# A Helical Minibinder on an FG-GAP Repeat-Containing Protein

The target is an FG-GAP repeat-containing protein from Methylobacterium, and the binder is a helical minibinder of 69 residues.

Target sequence: MIRTGLFWASFVAILAASPVGAQSKAAAYLIQQAISEGCESHRGTMDASGAIERDLDGDGVPDLIIADDGLRCSGPSPRSINCGMQVCSVTFYLRRGPLLRKVHDMLGAGLSVGSERIPKVHMYAHGGRRGFVRWNGSRFD

Starting binder sequence: MLTIKEIDEIFDRMIDYYKKNGKYEEIKKNVEEFKKFLKPFKDGKFDAKKYRKHRVIAEEFLEFEESLQ

The predicted pose of the binder on its target:
């Protein structure tokens, strides 16, 4: 009993989602190092909110922010070791040639990056006060 | 870099602040973990990762305290 009917099932051509834009190799390395440090010997993942690739100094080349607030560790301590009570380490890297160079770190949480050419990087501090830092040509302030 | 003594002093001020504001429960677990850390440290058993965690908490409160100026 074999039916010799060729039934072409209607298929909807699902537009394949384009791959998420590839991180640079330097950014991927630093993000993995941040996960390894923040989660110690446990596995972890970094939310997109914790790994922000964006031109921060206006030179047209993507830079990197790593915010440990976006890190989630497996095991008994789900928060990064670089988090305190309310805020976590935020580390800024600027692309200089082939490398991302660490130029600033601070404590903060709830990061958002403005739309300006040299954007404000908004966050809150312990106690909930909101503020921002921005590249001024030589440092973040 | 903050010493253990400096971190301990900052924790004392943090405890006072949160108690005065009726919010001690928000930090109680952090305080208990720090006290547990101090016991092996006094016995010469330094744990660099626990030190870092407590240092981050102390720096967080120190920055907050300065913002109240």
């Amino acid at each position: 009993m074999i039916r010799t009917g060729l039934f072409w099932a209607s298929f909807v051509a699902i537009l394949a989602a384009s791959p998420v834009g590839a991180q640079s190799k330097a950014a991927a390395y630093l993000i993995q190092q941040a996960i390894s440090e923040g989660c110690e010997s446990h596995r972890g993942t970094m939310d997109a909110s914790g790994a922000i690739e964006r031109d921060l100094d206006g030179d047209g080349v993507p830079d990197l922010i790593i915010a440990d607030d976006g890190l989630r560790c497996s095991g008994p301590s789900p928060r990064s070791i670089n988090c305190g009570m309310q805020v976590c380490s935020v580390t800024f890297y600027l692309r200089r040639g082939p490398l991302l160079r660490k130029v600033h770190d601070m404590l903060g949480a709830g990061l958002s990056v403005g739309s300006e050419r040299i954007p404000k990087v908004h966050m809150y501090a312990h106690g909930g006060r909101r503020g921002f830092v921005r590249w001024n040509g030589s440092r973040f302030d | 870099m903050l010493t253990i003594k400096e971190i301990d002093e900052i924790f004392d001020r943090m405890i006072d602040y949160y108690k005065k504001n009726g919010k001690y429960e928000e930090i109680k677990k952090n305080v208990e973990e720090f006290k547990k850390f101090l016991k092996p440290f006094k016995d010469g058993k330094f744990d660099a990762k626990k030190y870092r965690k407590h240092r981050v908490i102390a720096e967080e409160f120190l920055e907050f305290e300065e913002s109240l100026q």

Every structure and every effect described below was computed by a structure prediction model; no binding has been measured.

## Helix 3 against the M85 loop and H126

The first design made one change to the starting sequence, E60D, and the result was a large predicted loss. Residue 60 lies on the binder's helix 3. In the parent sequence, the E60 side chain hydrogen-bonded to the backbone of target residues M85, Q86 and V87 and to target H126, while also packing against G84, M85, V87 and H126. With D60 the model did not settle on a reliable placement, so the new contacts cannot be read. Aspartate keeps the negative charge but is one carbon shorter, which probably leaves it less able to serve so many partners at once. The parent sequence stayed as it was.

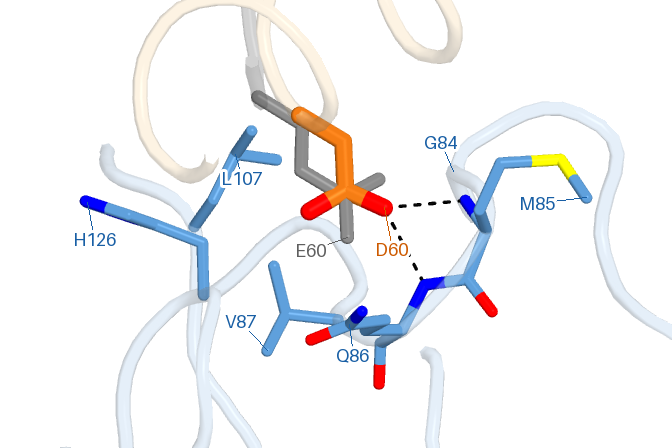
Close-up of E60D, with the old side chain in gray, the new one in orange and target residues G84, M85, Q86, V87, L107 and H126 in blue. Only one of the repeated predictions is pictured each time, with dashes for its possible hydrogen bonds; the text goes by what most predictions agree on, which may be fewer bonds.

The next design carried E60K at the same position, and it too was predicted to bind far worse than the parent sequence. The change replaced an acidic side chain with a basic one, at the centre of the hydrogen bonds to the M85–V87 backbone and H126. Again no dependable pose emerged. A likely reason is the reversed charge, since lysine cannot accept hydrogen bonds through its side chain as glutamate does. E60 was retained.

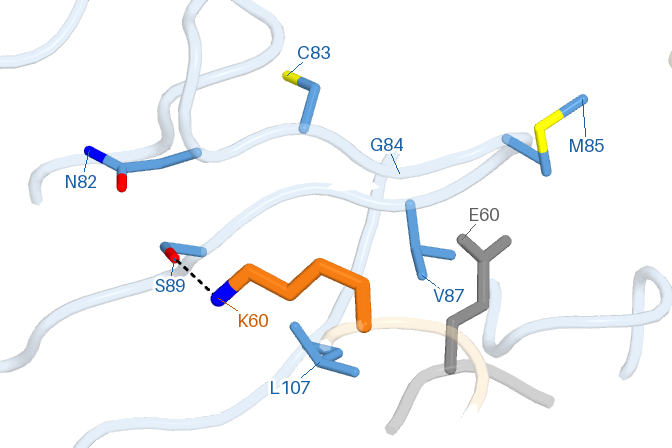
Close-up of E60K, with target residues N82, C83, G84, M85, V87, S89 and L107.

One helical turn further along, F64Y was computed to be favorable, a plain gain over the parent sequence. F64 packed against target residues H126 and G127, and Y64 packed against the same two. The listed contacts therefore do not explain the improvement. Tyrosine keeps the aromatic ring and adds a polar hydroxyl, which may suit the partly polar surroundings of H126 better than phenylalanine does. Y64 was carried forward into the parent sequence.

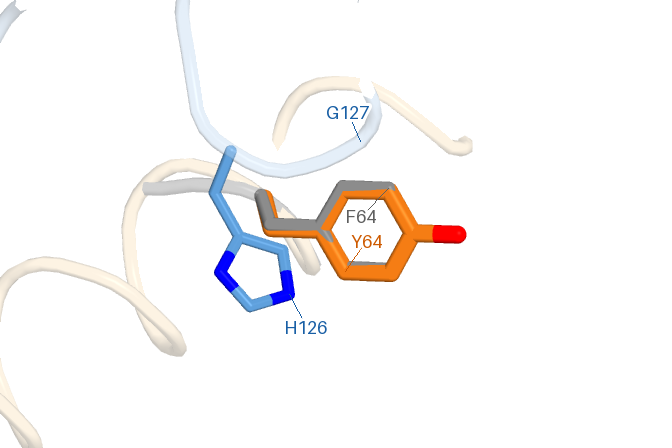
Close-up of F64Y, with target residues H126 and G127.

Two changes came together in Y18N/E63M, and the modelled interaction became much weaker. Y18, on helix 1 of the binder, had hydrogen-bonded to target H126; E63, on helix 3, had only grazed target L107. The variant's pose was too uncertain to show what N18 or M63 did. Asparagine is polar but smaller than tyrosine and has no ring, so losing the reach to H126 is a plausible cause. Because the changes were made jointly, the loss cannot be assigned to either. Neither was kept.

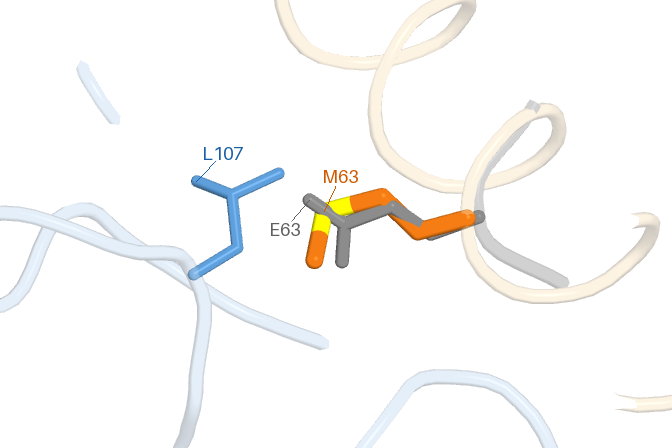
Close-up of E63M from the Y18N/E63M design, with target residue L107.

## From the E40 loop to M85

The double change P40D/K49N brought a predicted gain over the parent sequence. Position 40, on helix 2, had no steady contact with the target as proline and gained none as aspartate. Position 49, at the other end of helix 3 from Y64, did change: K49 had packed against target E40, whereas N49 hydrogen-bonded to E40 and packed against both E40 and I81. The contacts point towards N49, whose compact polar side chain suits an acidic partner, but the two changes were never separated, so D40 may also have contributed. Both joined the parent sequence.

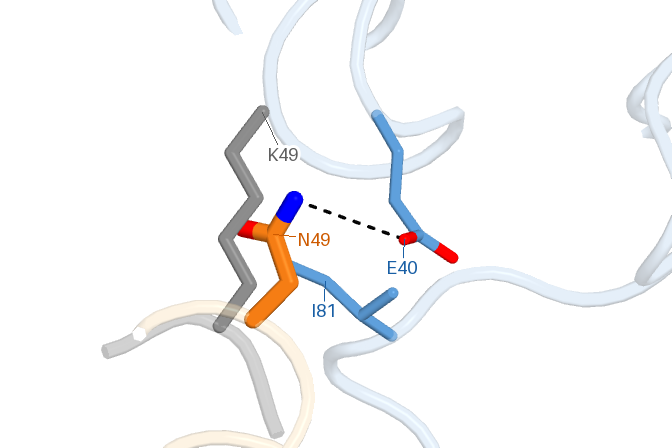
Close-up of K49N from the P40D/K49N design, with target residues E40 and I81.

E60D was then made again, this time in a parent sequence carrying Y64, D40 and N49, and predicted binding was once more greatly reduced. Here the contacts could be read. D60 kept its hydrogen bonds to the backbone of M85, Q86 and V87 and to H126, along with packing on G84, V87 and H126, but it no longer packed against M85. Elsewhere, the binder's M14 lost its own packing on M85, and N49 lost its hydrogen bond to E40. The shorter side chain probably fills the space beside M85 less well, although so large a loss is not fully explained by the contacts. E60 remained.

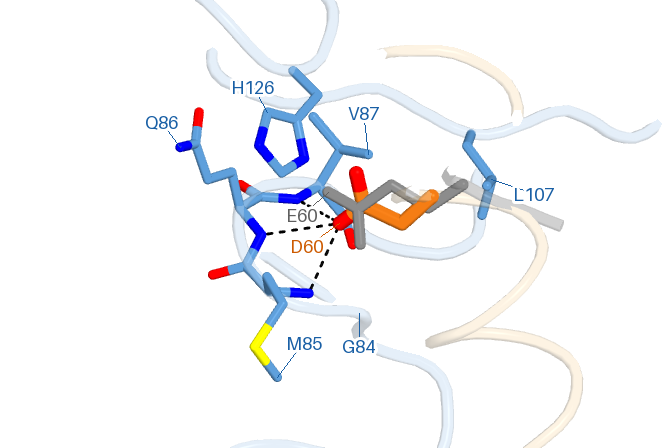
Close-up of E60D in the parent sequence with Y64, D40 and N49, with target residues G84, M85, Q86, V87, L107 and H126.

On helix 2, N30Y was predicted to bind better than the parent sequence. N30 had made only marginal contact with target M85; Y30 packed firmly against it. Asparagine is small and polar, so it offers little to a nonpolar methionine, while tyrosine brings a broad aromatic surface. That added packing is the likely source of the gain. Y30 was carried forward.

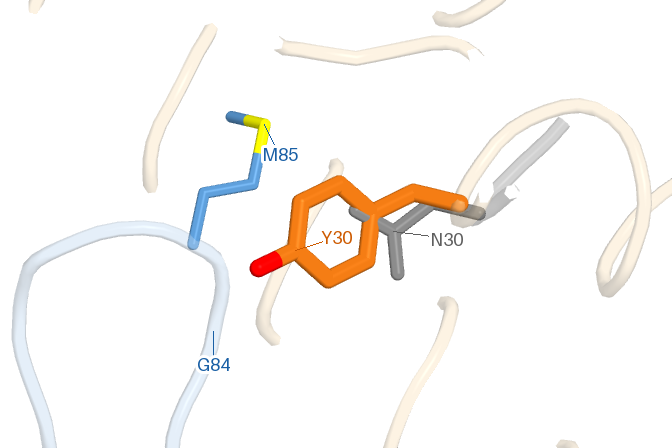
Close-up of N30Y, with target residues G84 and M85.

## The N82–C83 loop, H126 and E37

V56I left predicted binding essentially unchanged. V56, midway along the binder's helix 3, had packed against target N82 and C83. I56 still packed against N82 but no longer against C83, and nearby E60 lost its packing on G84. Valine and isoleucine are both nonpolar and differ by a single carbon, which may be why these small shifts made no overall difference. With nothing gained, V56 stayed.

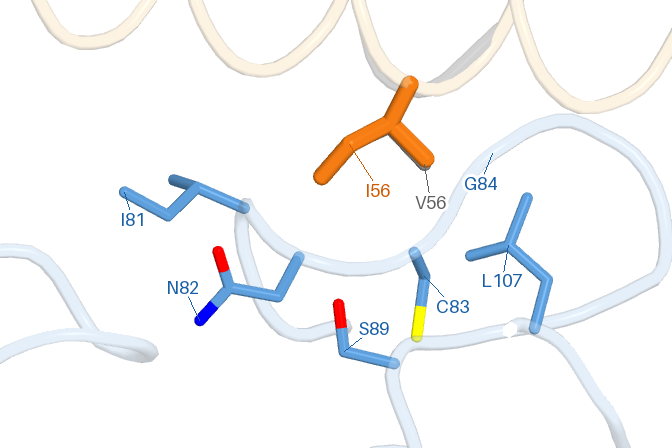
Close-up of V56I, with target residues I81, N82, C83, G84, S89 and L107.

Y18L, on helix 1, was computed to be unfavorable, a plain loss against the parent sequence. Y18 had hydrogen-bonded to target H126, and L18 made no steady contact with the target at all. Leucine is of fair size but wholly nonpolar, so it cannot replace a hydrogen bond. As this was the only change, the loss can be laid to position 18. The tyrosine was kept.

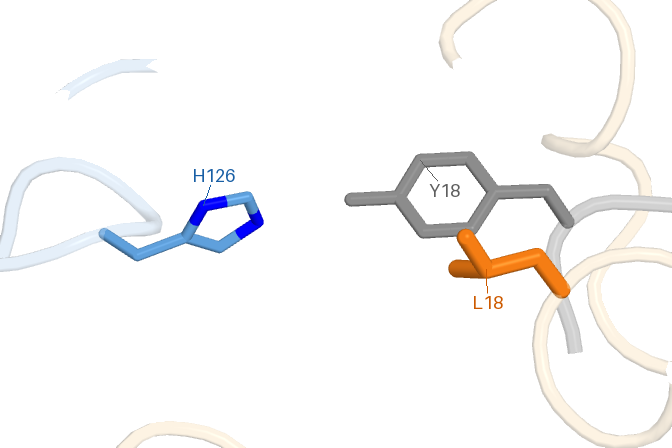
Close-up of Y18L, with target residue H126.

For R52Q/E63K, both on helix 3, the model gave about the same predicted binding as the parent sequence. R52 had formed a salt bridge with target E37 and packed against E37 and I81. Q52 lost its contacts with E37 but still packed against I81, and gained a hydrogen bond to target N82. At position 63, the slight touch on L107 disappeared with lysine. The new hydrogen bond may have offset the lost salt bridge, but with two changes at once, a small gain at one position could also hide a small loss at the other. R52 and E63 were both retained.

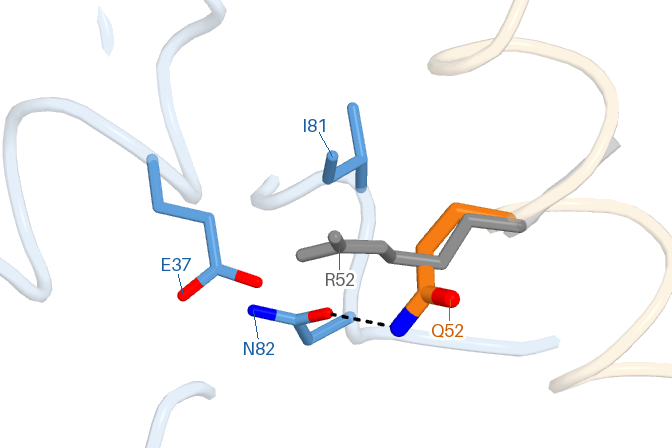
Close-up of R52Q from the R52Q/E63K design, with target residues E37, I81 and N82.

## K53, R52 and E60 along helix 3

K53E/E60R produced a large predicted loss. K53 had touched target I81 and C83 only lightly, whereas E60 held its full set of hydrogen bonds to the M85–V87 backbone and H126. The model found no trustworthy pose for the variant. Arginine at position 60 reverses the charge, as lysine did, and is likely to be a poor replacement for the same reason. The effect of K53E cannot be told apart from it. The parent sequence was unchanged.

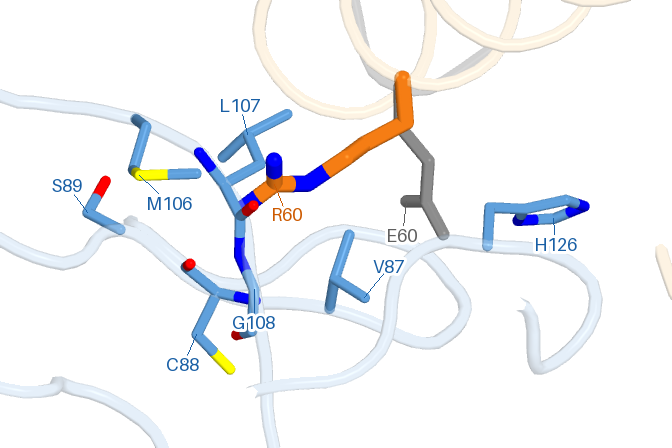
Close-up of E60R from the K53E/E60R design, laid onto the earlier design's pose, with target residues V87, C88, S89, M106, L107, G108 and H126.

Next, R52Y/E60D was also predicted to bind far worse. R52 had supplied the salt bridge to E37 and packing on I81, and E60 the hydrogen bonds further along the helix. The placement of the variant was unreliable, so neither new side chain can be described. E60D alone had already brought a large predicted loss, which could account for this one; tyrosine's lack of positive charge opposite E37 might add to it, but this design does not show whether it does. Neither change was taken up.

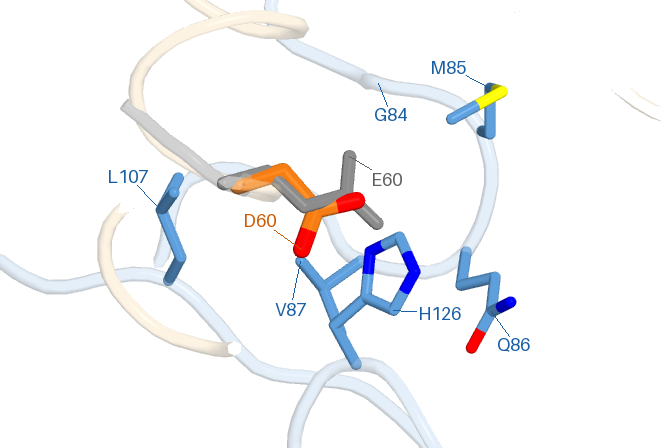
Close-up of E60D from the R52Y/E60D design, with target residues G84, M85, Q86, V87, L107 and H126.

## Y30 and M85

Y30D, on helix 2, was predicted to bind worse than the parent sequence, by a plain margin. Y30 had packed against target M85, and D30 scarcely reached it. Aspartate is small and charged, a poor match for a nonpolar methionine side chain. The result agrees with the earlier step from N30 to Y30, in which the small polar residue also made little contact. Y30 stayed in place.

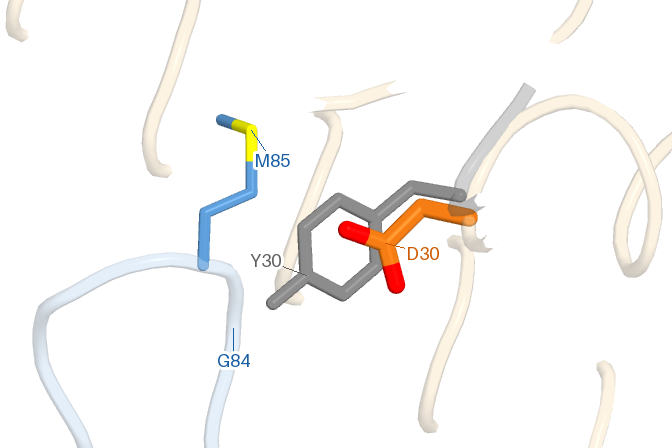
Close-up of Y30D, with target residues G84 and M85.

## I57, Y64 and K53 on helix 3

I57R/Y64I gave a large predicted loss. I57 had packed against target G84 and M85, and R57 still did. Y64 had packed against H126 and G127, while I64 kept only H126. Other contacts appeared: K53 formed a salt bridge with target E40 and packed against I81, and E63 packed against L107. Those additions did not rescue the design. Losing the aromatic ring at 64, or placing a charged side chain at 57, could each be responsible, and the contacts do not decide between them. I57 and Y64 were kept.

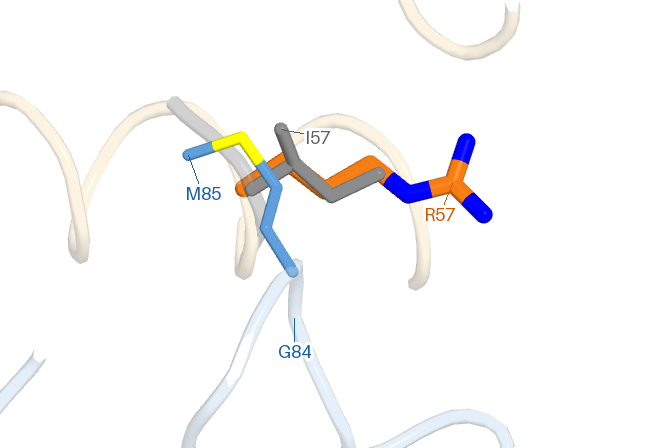
Close-up of I57R from the I57R/Y64I design, with target residues G84 and M85.

K53M/E60D likewise made the modelled interaction much weaker. K53 had made only light contact with I81 and C83, and E60 had its usual hydrogen bonds and packing. No clear pose was obtained for M53 or D60. The shortened acid at 60 is a sufficient explanation, given how E60D fared alone, and the part played by K53M remains unknown. The parent sequence carried on without either change.

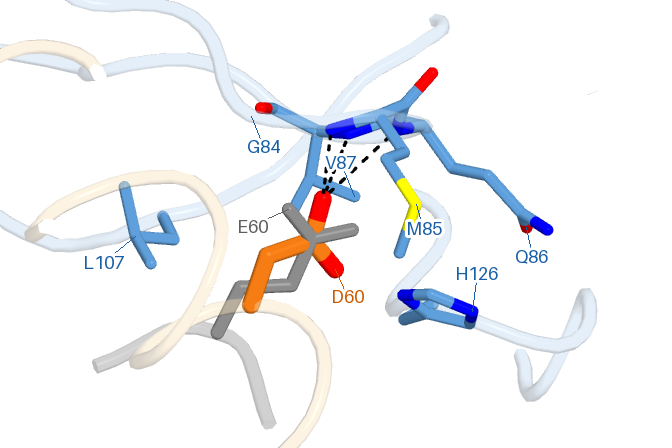
Close-up of E60D from the K53M/E60D design, with target residues G84, M85, Q86, V87, L107 and H126.

## E60, E63 and Y64 on helix 3

With Y30 now in the parent sequence, E60D on its own still gave a large predicted loss. As before, D60 kept its hydrogen bonds to the M85–V87 backbone and H126 but not its packing on M85. I57 also lost its packing on M85, and N49 its hydrogen bond to E40, while E63 gained packing on L107. The shorter side chain again seems to weaken the fit around M85, though the contacts account for only part of so large an effect. E60 was retained.

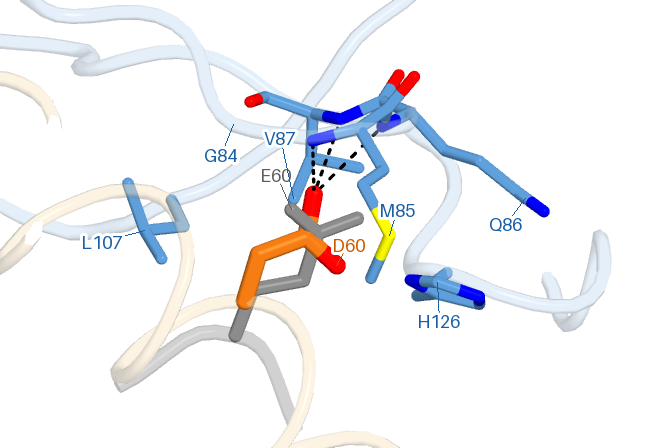
Close-up of E60D in the parent sequence with Y30, with target residues G84, M85, Q86, V87, L107 and H126.

E63I made no real difference to predicted binding. E63 had brushed against target L107, and I63 did the same. Isoleucine is nonpolar like L107, yet the match brought no closer contact, which may be why nothing was gained. E63 stayed.

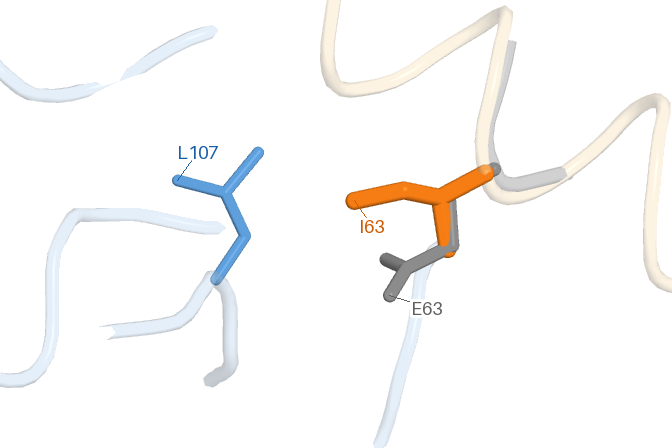
Close-up of E63I, with target residue L107.

E60N was predicted to bind far worse than the parent sequence. It replaced the acid that hydrogen-bonded to the M85–V87 backbone and H126 with a neutral amide. The model gave no reliable pose. Asparagine is both shorter than glutamate and uncharged, and either difference could hurt here. E60 was kept.

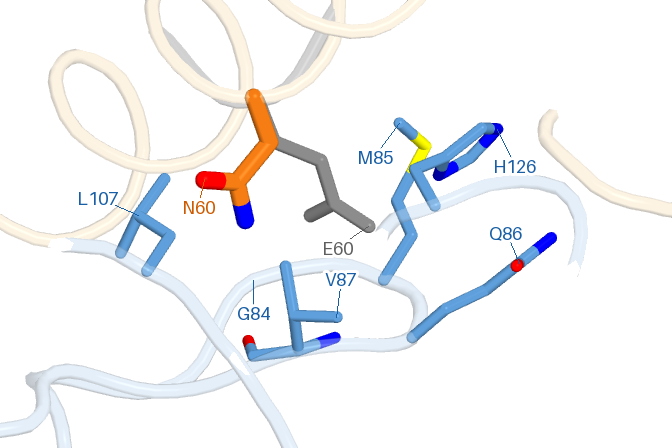
Close-up of E60N, laid onto the earlier design's pose, with target residues G84, M85, Q86, V87, L107 and H126.

Y64S also resulted in a large predicted loss. Y64 had packed against H126 and G127; S64 kept contact with H126 alone. Serine retains a hydroxyl but has no aromatic ring and little bulk, so the hydroxyl evidently could not make up for the missing surface. The parent sequence kept Y64.

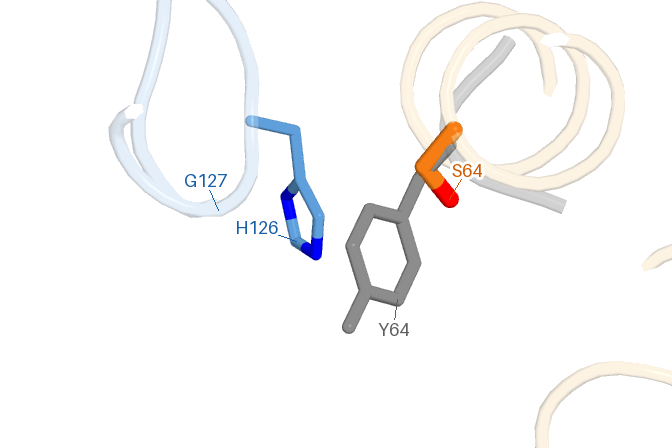
Close-up of Y64S, with target residues H126 and G127.

## The complete interface

The best design was the parent sequence as it stood after N30Y, combining F64Y, P40D/K49N and N30Y. It was predicted to bind far better than the starting sequence, and its interface was modelled with confidence.

Final binder sequence: MLTIKEIDEIFDRMIDYYKKNGKYEEIKKYVEEFKKFLKDFKDGKFDANKYRKHRVIAEEFLEYEESLQ

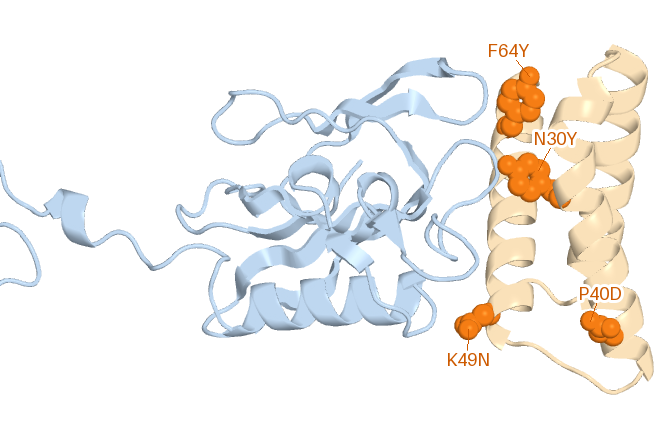
The whole final complex, with the target in pale blue, the binder in pale orange and the side chains that differ from the start as orange spheres.

## What this target wants from a binder

The predictions favor a glutamate at binder position 60 above all. It hydrogen-bonds to the backbone of target M85, Q86 and V87 and to H126, and packs around them. Aspartate, asparagine and lysine each brought a large predicted loss alone, as did arginine alongside K53E. Both length and negative charge appear to matter: aspartate kept the charge and the hydrogen bonds, and still fell far short.

Beside H126 and G127, position 64 calls for an aromatic side chain. Tyrosine was predicted to be better than phenylalanine, and serine much worse. Isoleucine appeared only together with I57R, so its share of that loss is uncertain. Position 18 also favors tyrosine, which hydrogen-bonds to H126. Leucine lost that bond and some predicted binding; asparagine was seen only with E63M, in a design that did far worse.

M85 rewards broad packing. Tyrosine at position 30 was predicted to improve on asparagine and to outdo aspartate, so small polar or charged residues are best avoided there. M14 and I57 pack on M85 too, but M14 was never varied and I57 was changed only in company, so their importance remains untested.

Towards E37 and E40, the target is acidic. Asparagine at 49 hydrogen-bonds to E40 and arrived with a predicted gain, shared with D40. Arginine at 52 pairs with E37, though glutamine, tested with E63K, was predicted to do about as well, so the salt bridge may not be essential.

Some positions look tolerant. Valine and isoleucine were equivalent at 56, and isoleucine matched glutamate at 63. Extra contact between E63 and L107 appeared in two designs with large predicted losses, so it is no sign of improvement by itself. The role of K53 stays open, because it was changed only together with E60. Overall, the predictions favor protecting E60 and the tyrosines at 18, 30 and 64 first, and exploring the more tolerant positions afterwards.